How do you grip a helical surface where oily methionine, leucine and valine side chains sit beside charged glutamate and aspartate? A binder has to shield the nonpolar parts from water without stranding the charges. That is the problem posed by a LYR motif domain-containing protein from flowering plants (Mesangiospermae), and the candidate binder here is a nanobody.

Target: MRGGLIWATADDLAKNRGRVLSLYRQILRSLNSPALPFSLAVRLQKKAEVRAMFMLGSEEQSLHNIQDLIDAAEYSLSVLRKGEIP

Starting nanobody: QVQLQESGGGLVQPGSSLRLSCAASGFAFKVFAMHWVRQAPGKGPEWVSSIDVVGDTTNYATSVKGRFSISRDNPSKTLYLQMNSLRPEDSAVYYCARDKFLGFLGDPDYLAYRGQGTQVTVSS

Folding the sequences together gives this model.
Amino acid sequence: MRGGLIWATADDLAKNRGRVLSLYRQILRSLNSPALPFSLAVRLQKKAEVRAMFMLGSEEQSLHNIQDLIDAAEYSLSVLRKGEIP
Amino acid sequence: QVQLQESGGGLVQPGSSLRLSCAASGFAFKVFAMHWVRQAPGKGPEWVSSIDVVGDTTNYATSVKGRFSISRDNPSKTLYLQMNSLRPEDSAVYYCARDKFLGFLGDPDYLAYRGQGTQVTVSS
């Protein structure tokens, strides 16, 4: 039972890492948008939090946990781009 | 799949202390900010406290500031809430919740990833 469906390959991990880096950059860029209702201090705090989360997430090796992190990042980016911050 | 299980609630008298615990599994606990939320009967959910991924930054609702203390232990994937000087208005079901917005506060969607809750009752 060897193949891509049962075990993760190094290519899957590398692909997910690249996607995570792209999401990271997009989220940081979106936090600079003047349309968001954030002061400078809040923007700096949010960017620091995002950097910490992605730095810690870069240590993750479980494909399930990596996909969960990607889903959370995509959701966050979609909210930031809509400007619908509660 | 995100799983969160709260414990440590009970029936206590005003002025007492309780320590709530939240056991987490099914996600990379250390990568997410975590929250405590409470809900009293007939009321909407009320955000109580949050803690960042490394435990350095904590935030509290004004109603609990100075009495409650949030903490986390990333190796054991456990979130805590120390509740001191309890008042009858603190009576509620307390939920722990995983942040949905990479640390954004006040998002009502944070309830999408919460446990079943633990009841805290402070009797007059």

Every structure and binding outcome below is computed, and none is measured. Numbering runs sequentially along each chain, without an antibody scheme, and residues belong to the nanobody unless marked as the target's. CDR1, CDR2 and CDR3 are its binding loops. Each mutant is compared with the parent sequence, meaning the best design so far, and substitutions carry forward only where stated.

## A hydroxyl at position 32

Q: Does p.Phe32Tyr sacrifice binding strength?

A: No, predicted strength improves. In CDR1, Phe32 lies against target Leu69 and Ala72, while tyrosine keeps only the leucine. Nearby, Ala28 settles against target Glu60 and Leu69, although Arg98 loses its salt bridge to target Asp68. The benefit may come from a resettled loop, since the hydroxyl shows no hydrogen bond to the target. This becomes the parent sequence.

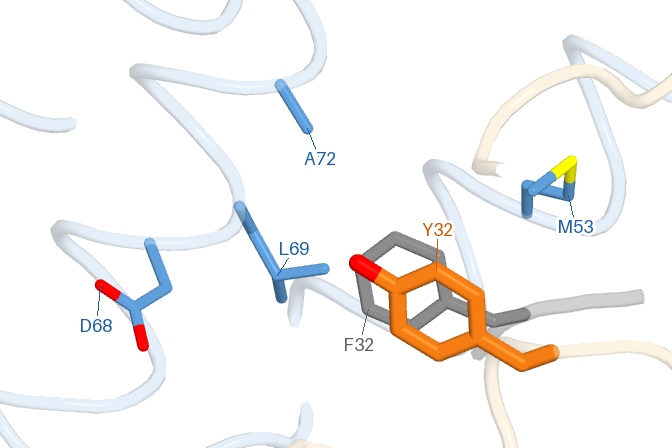
Position 32 in p.Phe32Tyr, with the old side chain gray, the new one orange, and target Met53, Asp68, Leu69 and Ala72 blue. In every panel, a dashed line is a polar contact in that particular model; only those that persist from model to model count as bonds in the text.

## A ring at position 28

Q: Does p.Ala28Phe leave the target bound more firmly?

A: No, far less firmly, by prediction. The small methyl of Ala28 fits against target Glu60 and Leu69. With phenylalanine there, the complex cannot be modelled reliably, so contacts offer no explanation.

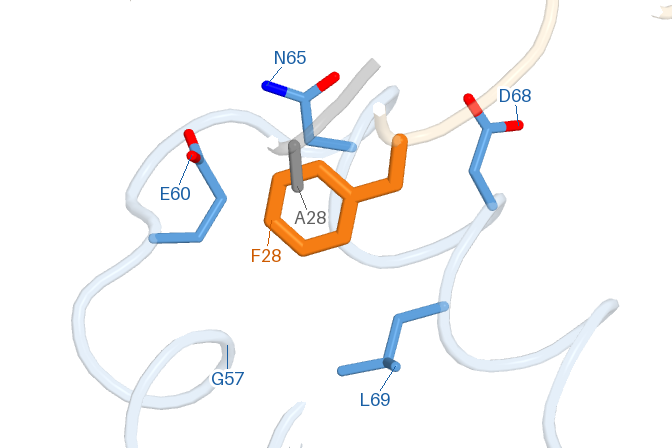
The p.Ala28Phe site with target Gly57, Glu60, Asp68 and Leu69.

## Relocating a lysine

Q: Do p.Ala28Lys, p.Lys30Ala and p.Val54Tyr make a better or a worse binder?

A: A far worse predicted binder. Lys30 normally pairs with target Glu59, which alanine cannot do, while Val54 in CDR2 only grazes target Ala52. Losing the charge pair may hurt, but Ala28 changes too, and no trustworthy structure emerges.

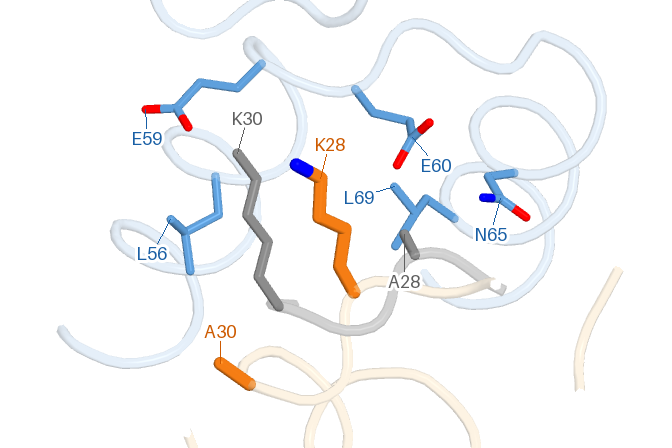
Substitutions p.Ala28Lys and p.Lys30Ala with target Leu56, Glu59, Glu60 and Leu69.

## An acid in CDR2

Q: Would you expect p.Thr57Glu to destabilise the complex?

A: Yes, it is predicted to be less stable. Thr57 has no lasting contact, and glutamate merely brushes target Gln45. The backbone of Phe101 even gains a hydrogen bond to target Ser76, so the contacts leave the decline unexplained.

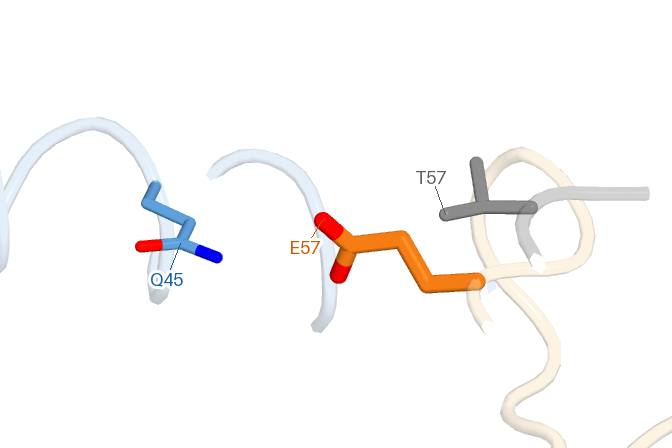
The p.Thr57Glu site beside target Gln45.

## An oilier CDR3

Q: Do p.Phe101Trp, p.Gly106Ile and p.Asp107Leu make the nanobody stick better?

A: No, modelled binding is much worse. Phe101 nestles among target Met53, Leu69, Ala72 and Ala73, whereas tryptophan lies over target Tyr75, Ser76, Val79 and Ile85. Positions 106 and 107 lose their light touch on target Pro86, perhaps leaving their new oily groups exposed. Ala28 also loses its contacts. No single substitution can be blamed.

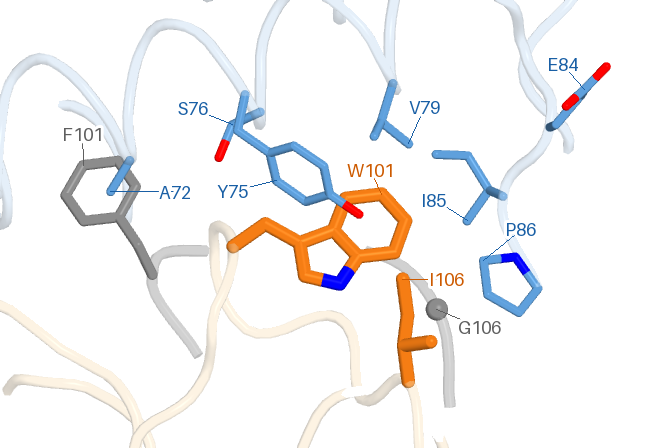
Substitutions p.Phe101Trp and p.Gly106Ile with target Tyr75, Val79, Ile85 and Pro86.

## Shifting the charge

Q: Do p.Asp52Thr, p.Lys100Arg and p.Asp109Ser cost binding strength?

A: No, computed strength rises. Position 52 in CDR2 and positions 100 and 109 in CDR3 make no consistent contact before or after. Removing two negative charges might ease repulsion from the site's acids, but that is only an inference. All three enter the parent sequence.

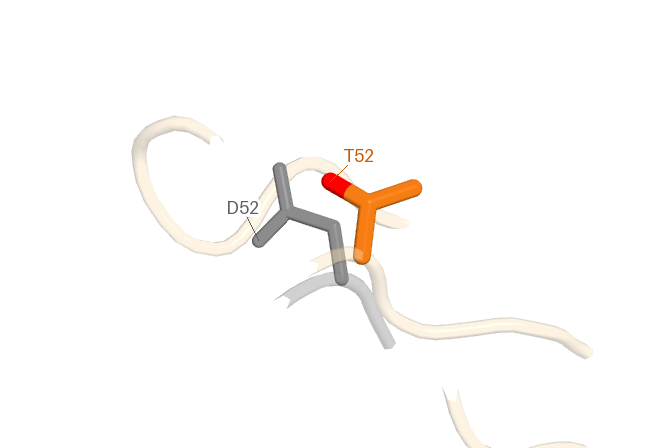
The p.Asp52Thr site, with no target residue near enough to draw.

## Position 28 on the new parent

Q: Is the target held more firmly with p.Ala28Phe now?

A: No, the predicted hold is far weaker. Phe28 meets target Gly57, Glu59 and Glu60 but gives up alanine's contact with target Leu69. Val31 loses that leucine too. Trading a nonpolar partner for a more acidic neighbourhood plausibly suits the ring poorly.

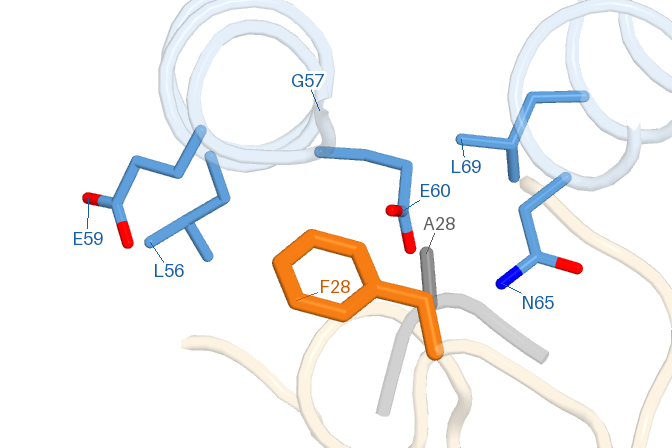
Substitution p.Ala28Phe with target Gly57, Glu59, Glu60 and Leu69.

## A bulkier CDR1 with Glu57

Q: Are p.Ala28Phe, p.Val31Ile and p.Thr57Glu a change for better or worse?

A: Much worse, the prediction says. Val31 touches target Met53, Leu56 and Leu69, but the larger isoleucine keeps only the last. Phe28 gains a backbone hydrogen bond to target Asp68, while Lys30 loses its salt bridge to target Glu59. Glu57 finds no stable partner. The added bulk may unseat CDR1.

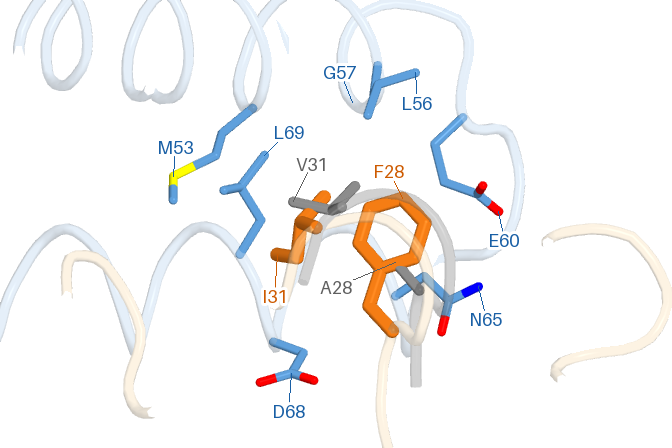
Substitutions p.Ala28Phe and p.Val31Ile with target Met53, Leu56, Asp68 and Leu69.

## A bulkier CDR1 with Arg32

Q: Should p.Ala28Phe, p.Val31Ile and p.Tyr32Arg destabilise the complex?

A: Yes, expected stability falls. The nanobody shifts, and position 32 trades target Leu69 for a salt bridge to target Asp68 and contact with target Ala72. Phe28 also leaves that leucine, Ile31 lets go of target Leu56, and Lys30 separates from target Glu59. The new charge pair apparently cannot cover the losses.

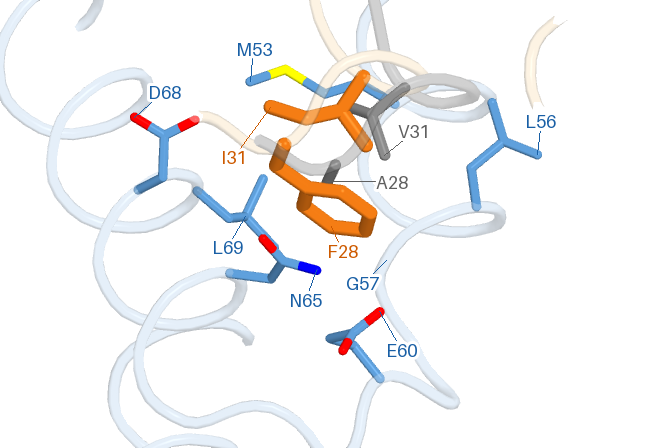
The p.Ala28Phe and p.Val31Ile sites among target Leu56, Glu60, Asp68 and Leu69.

## A bulkier CDR1 with Ser56

Q: Do p.Ala28Phe, p.Val31Ile and p.Asp56Ser help the nanobody stick?

A: No, predicted binding drops sharply. Position 56 in CDR2 has no regular partner either way. Phe28 and Tyr32 both come off target Leu69, and Ile31 again lacks valine's contact with target Leu56, which suggests a poorly seated CDR1.

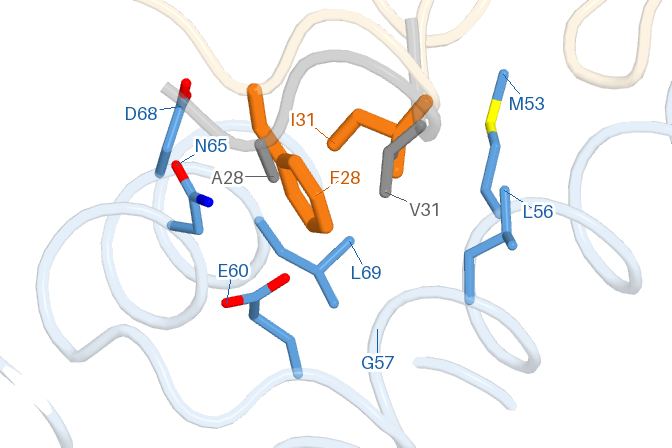
A view of p.Ala28Phe and p.Val31Ile with target Met53, Leu56, Asn65 and Leu69.

## Reversing a charge

Q: Do p.Ala28Leu, p.Lys30Glu and p.Leu105Phe give up binding strength?

A: Yes, a great deal of predicted strength. Glutamate replaces the lysine that pairs with target Glu59, inviting repulsion. Larger groups also replace Ala28 and CDR3's Leu105, which rests on target Ser76, Val79 and Leu80. Without a dependable bound structure, the cause stays uncertain.

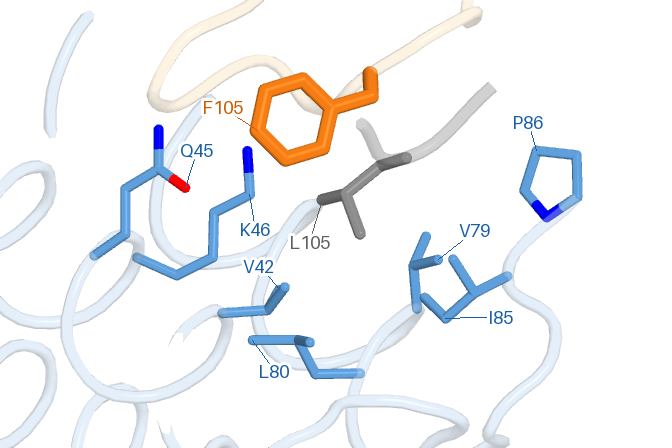
Substitution p.Leu105Phe, laid onto the parent's pose, with target Lys46, Val79 and Leu80.

## Changes in CDR2 and CDR3

Q: Do p.Val53Arg, p.Phe104Trp and p.Leu105Thr give a firmer hold?

A: No, the modelled hold weakens. Val53 only skims the surface, whereas arginine forms a salt bridge to target Glu49. Trp104 hydrogen-bonds to the same acid and keeps phenylalanine's contacts with target Leu31, Phe38 and Lys46. Thr105, however, loses target Ser76 and Leu80. Polar bonds must repay the cost of shedding water, and these may not offset the lost packing.

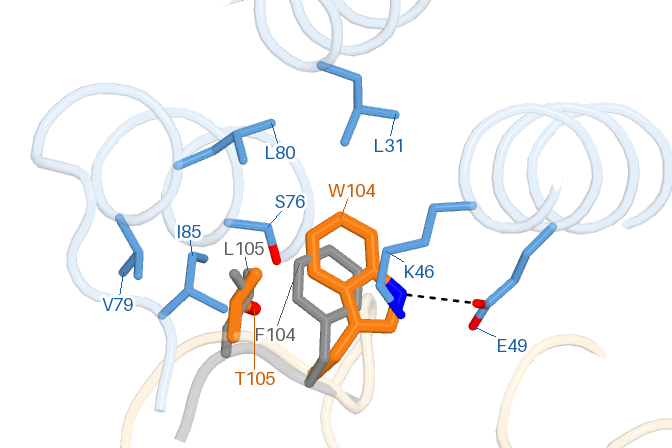
Substitutions p.Phe104Trp and p.Leu105Thr with target Leu31, Glu49, Val79 and Leu80.

## Tryptophan at position 31

Q: Does p.Val31Trp yield a better or a worse binder?

A: A far worse one, as computed. Valine sits among target Met53, Leu56 and Leu69. Tryptophan is probably too large for that space, though the mutant has no reliable pose to confirm it.

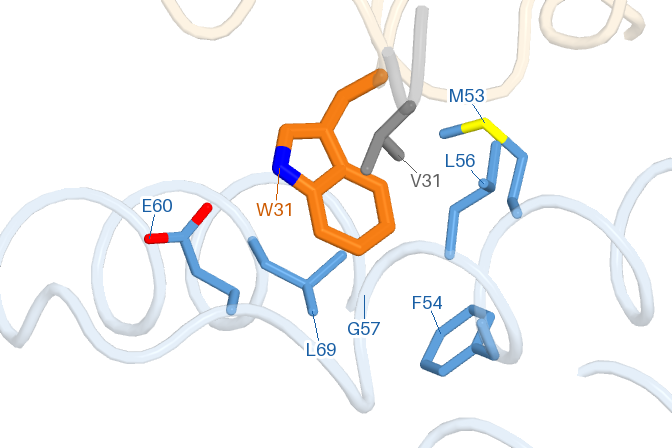
The p.Val31Trp site with target Met53, Leu56 and Leu69.

## Glycine at position 101

Q: Would you expect p.Phe101Gly to destabilise the complex?

A: No, predicted stability stays about the same. Phe101 contacts target Met53, Phe54, Leu69, Ala72 and Ala73, while glycine hardly reaches the surface. Neighbours may compensate: Arg98 pairs with target Asp68, Arg100 leans on target Tyr75, and the Leu102 backbone bonds to target Ser76. A well-packed residue can still be replaceable. The parent sequence keeps Phe101.

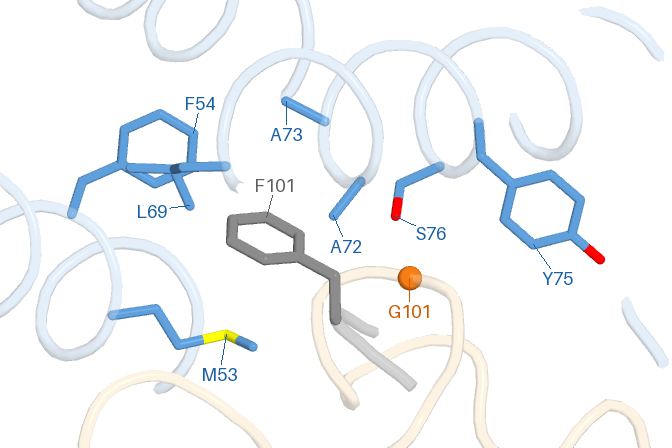
Substitution p.Phe101Gly with target Met53, Phe54, Leu69, Ala72 and Ala73.

## Arginine at position 32

Q: Does p.Tyr32Arg alone make the nanobody stick better?

A: No, computed binding worsens. Arginine exchanges tyrosine's contact with target Leu69 for a salt bridge to target Asp68, which Arg98 also joins. Meanwhile Phe101 leaves that leucine, and Lys30 stops resting against target Leu56 and Glu59. The lost packing may outweigh the added attraction.

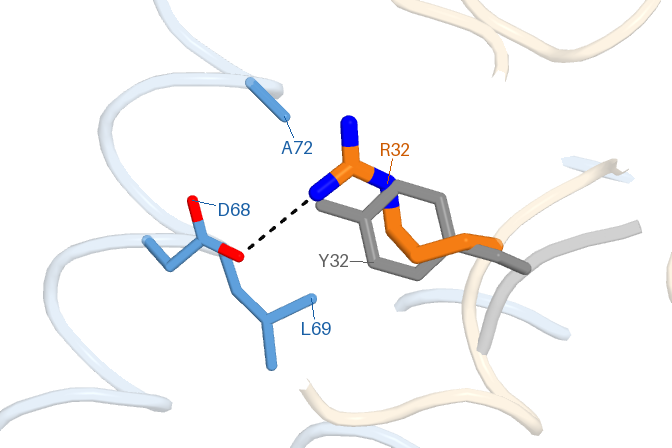
The p.Tyr32Arg site with target Asp68, Leu69 and Ala72.

## Tryptophan at position 107

Q: Does p.Asp107Trp sacrifice strength?

A: Yes, predicted strength declines. Despite its size, tryptophan only grazes target Pro86, just as aspartate does. Val53 and Phe101 gain contacts elsewhere, so the interface gives no clear reason, though the ring may be left largely in water.

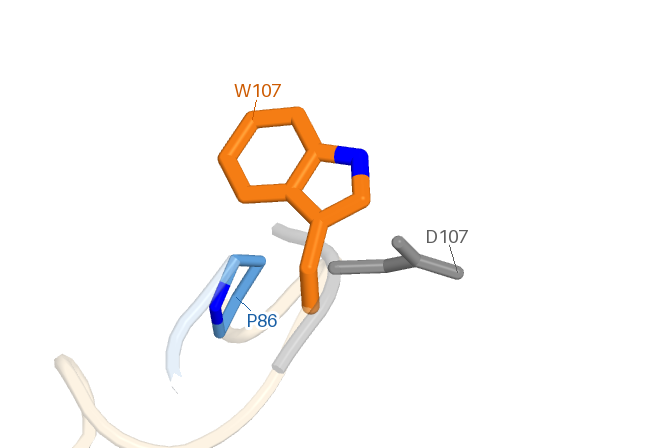
Substitution p.Asp107Trp beside target Pro86.

## Phe28 and Arg32 with Ser107

Q: Do p.Ala28Phe, p.Tyr32Arg and p.Asp107Ser leave the target bound more firmly?

A: Yes, more firmly in the prediction. The nanobody shifts, and this time Phe28 keeps target Leu69 while adding target Leu56 and Gly57, a suitably nonpolar bed. Arg32 leaves the leucine and joins Arg98 in pairing with target Asp68. Ser107 rests against target Pro86, which aspartate only brushes. Some contacts go, including Phe101's with target Met53.

Both CDR1 substitutions hurt predicted binding singly, and also together alongside Ile31. Ser107 is never tested alone, so credit belongs to the combination, which becomes the parent sequence.

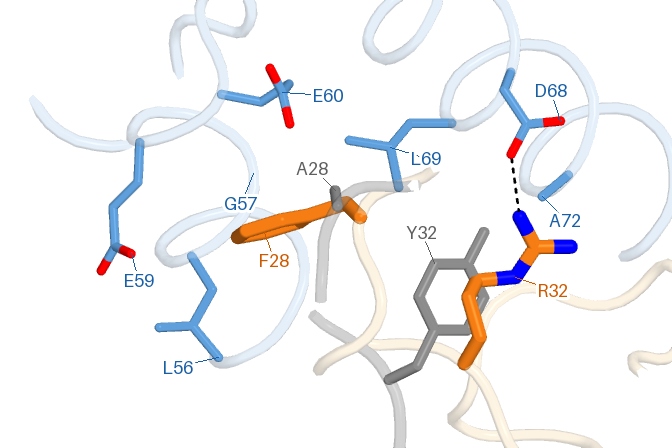
Substitutions p.Ala28Phe and p.Tyr32Arg with target Leu56, Gly57, Asp68 and Leu69.

## Glycine and proline in CDR3

Q: Do p.Asp56Ser, p.Phe101Gly and p.Gly106Pro make a better or a worse binder?

A: A far worse predicted binder. Phe101 now covers target Tyr75, Ser76, Val79 and Pro86, and glycine retains only glancing contacts. Ser56 and Pro106 find no steady partners, while Ser107 loses target Pro86 and Tyr110 loses target Tyr75. The ring may matter more in this pose, or proline may distort the loop.

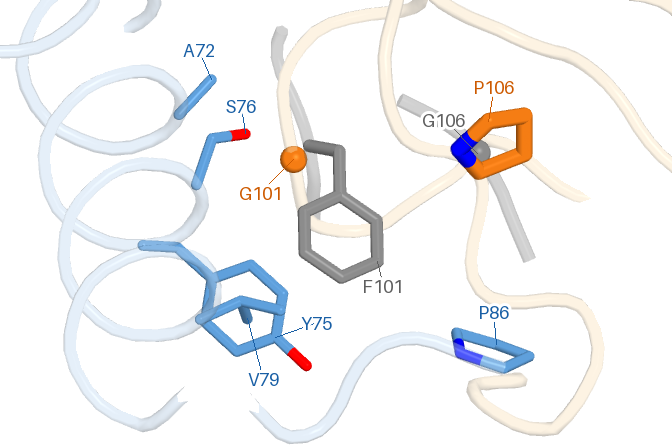
Substitutions p.Phe101Gly and p.Gly106Pro with target Tyr75, Ser76, Val79 and Pro86.

## What the target wants

The best design is the mutant that adds Phe28, Arg32 and Ser107, and it is predicted to bind far better than the starting nanobody. Relative to the start, it carries p.Ala28Phe, p.Phe32Arg, p.Asp52Thr, p.Lys100Arg, p.Asp107Ser and p.Asp109Ser.

Final nanobody: QVQLQESGGGLVQPGSSLRLSCAASGFFFKVRAMHWVRQAPGKGPEWVSSITVVGDTTNYATSVKGRFSISRDNPSKTLYLQMNSLRPEDSAVYYCARDRFLGFLGSPSYLAYRGQGTQVTVSS

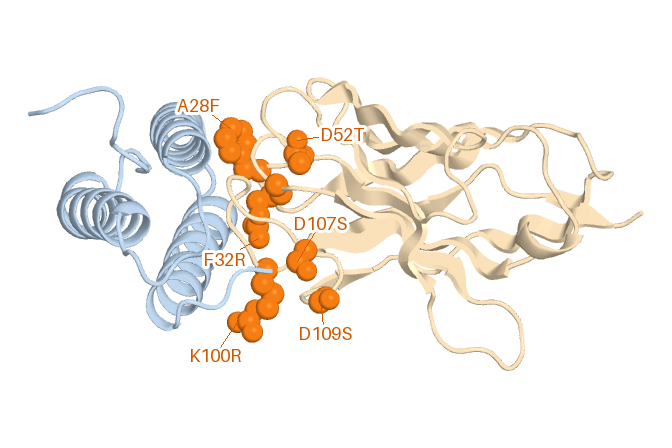
The whole final complex, with the target pale blue, the nanobody pale orange, and side chains that differ from the start as orange spheres.

The predictions favor a hydrophobic CDR3 spread across the helices. In the confidently modelled final interface, Leu102 covers target Met53, Phe54, Ala72 and Ala73, while Phe104 reaches target Ile27, Val50, Met53 and Leu80. Their backbones hydrogen-bond to target Ser76 and Lys46, respectively. Leu105 adds contact with target Leu80, and the rings of Phe101 and Tyr110 meet target Tyr75 and Pro86.

In CDR1, they favor a compact valine at 31 against target Met53 and Leu56, and a positive Lys30 opposite target Glu59. An aromatic Phe28 on target Leu56 and Leu69, with Arg32 and Arg98 at target Asp68, is favored only in the combination that includes Val31 and Ser107. Fewer acidic side chains around the interface may also help.

They disfavor mutants that enlarge Val31, replace Lys30 or Leu105, or put bulky nonpolar groups at 107. Above all, they warn against assuming that a new salt bridge repays lost packing, or that a substitution behaves alike in every background.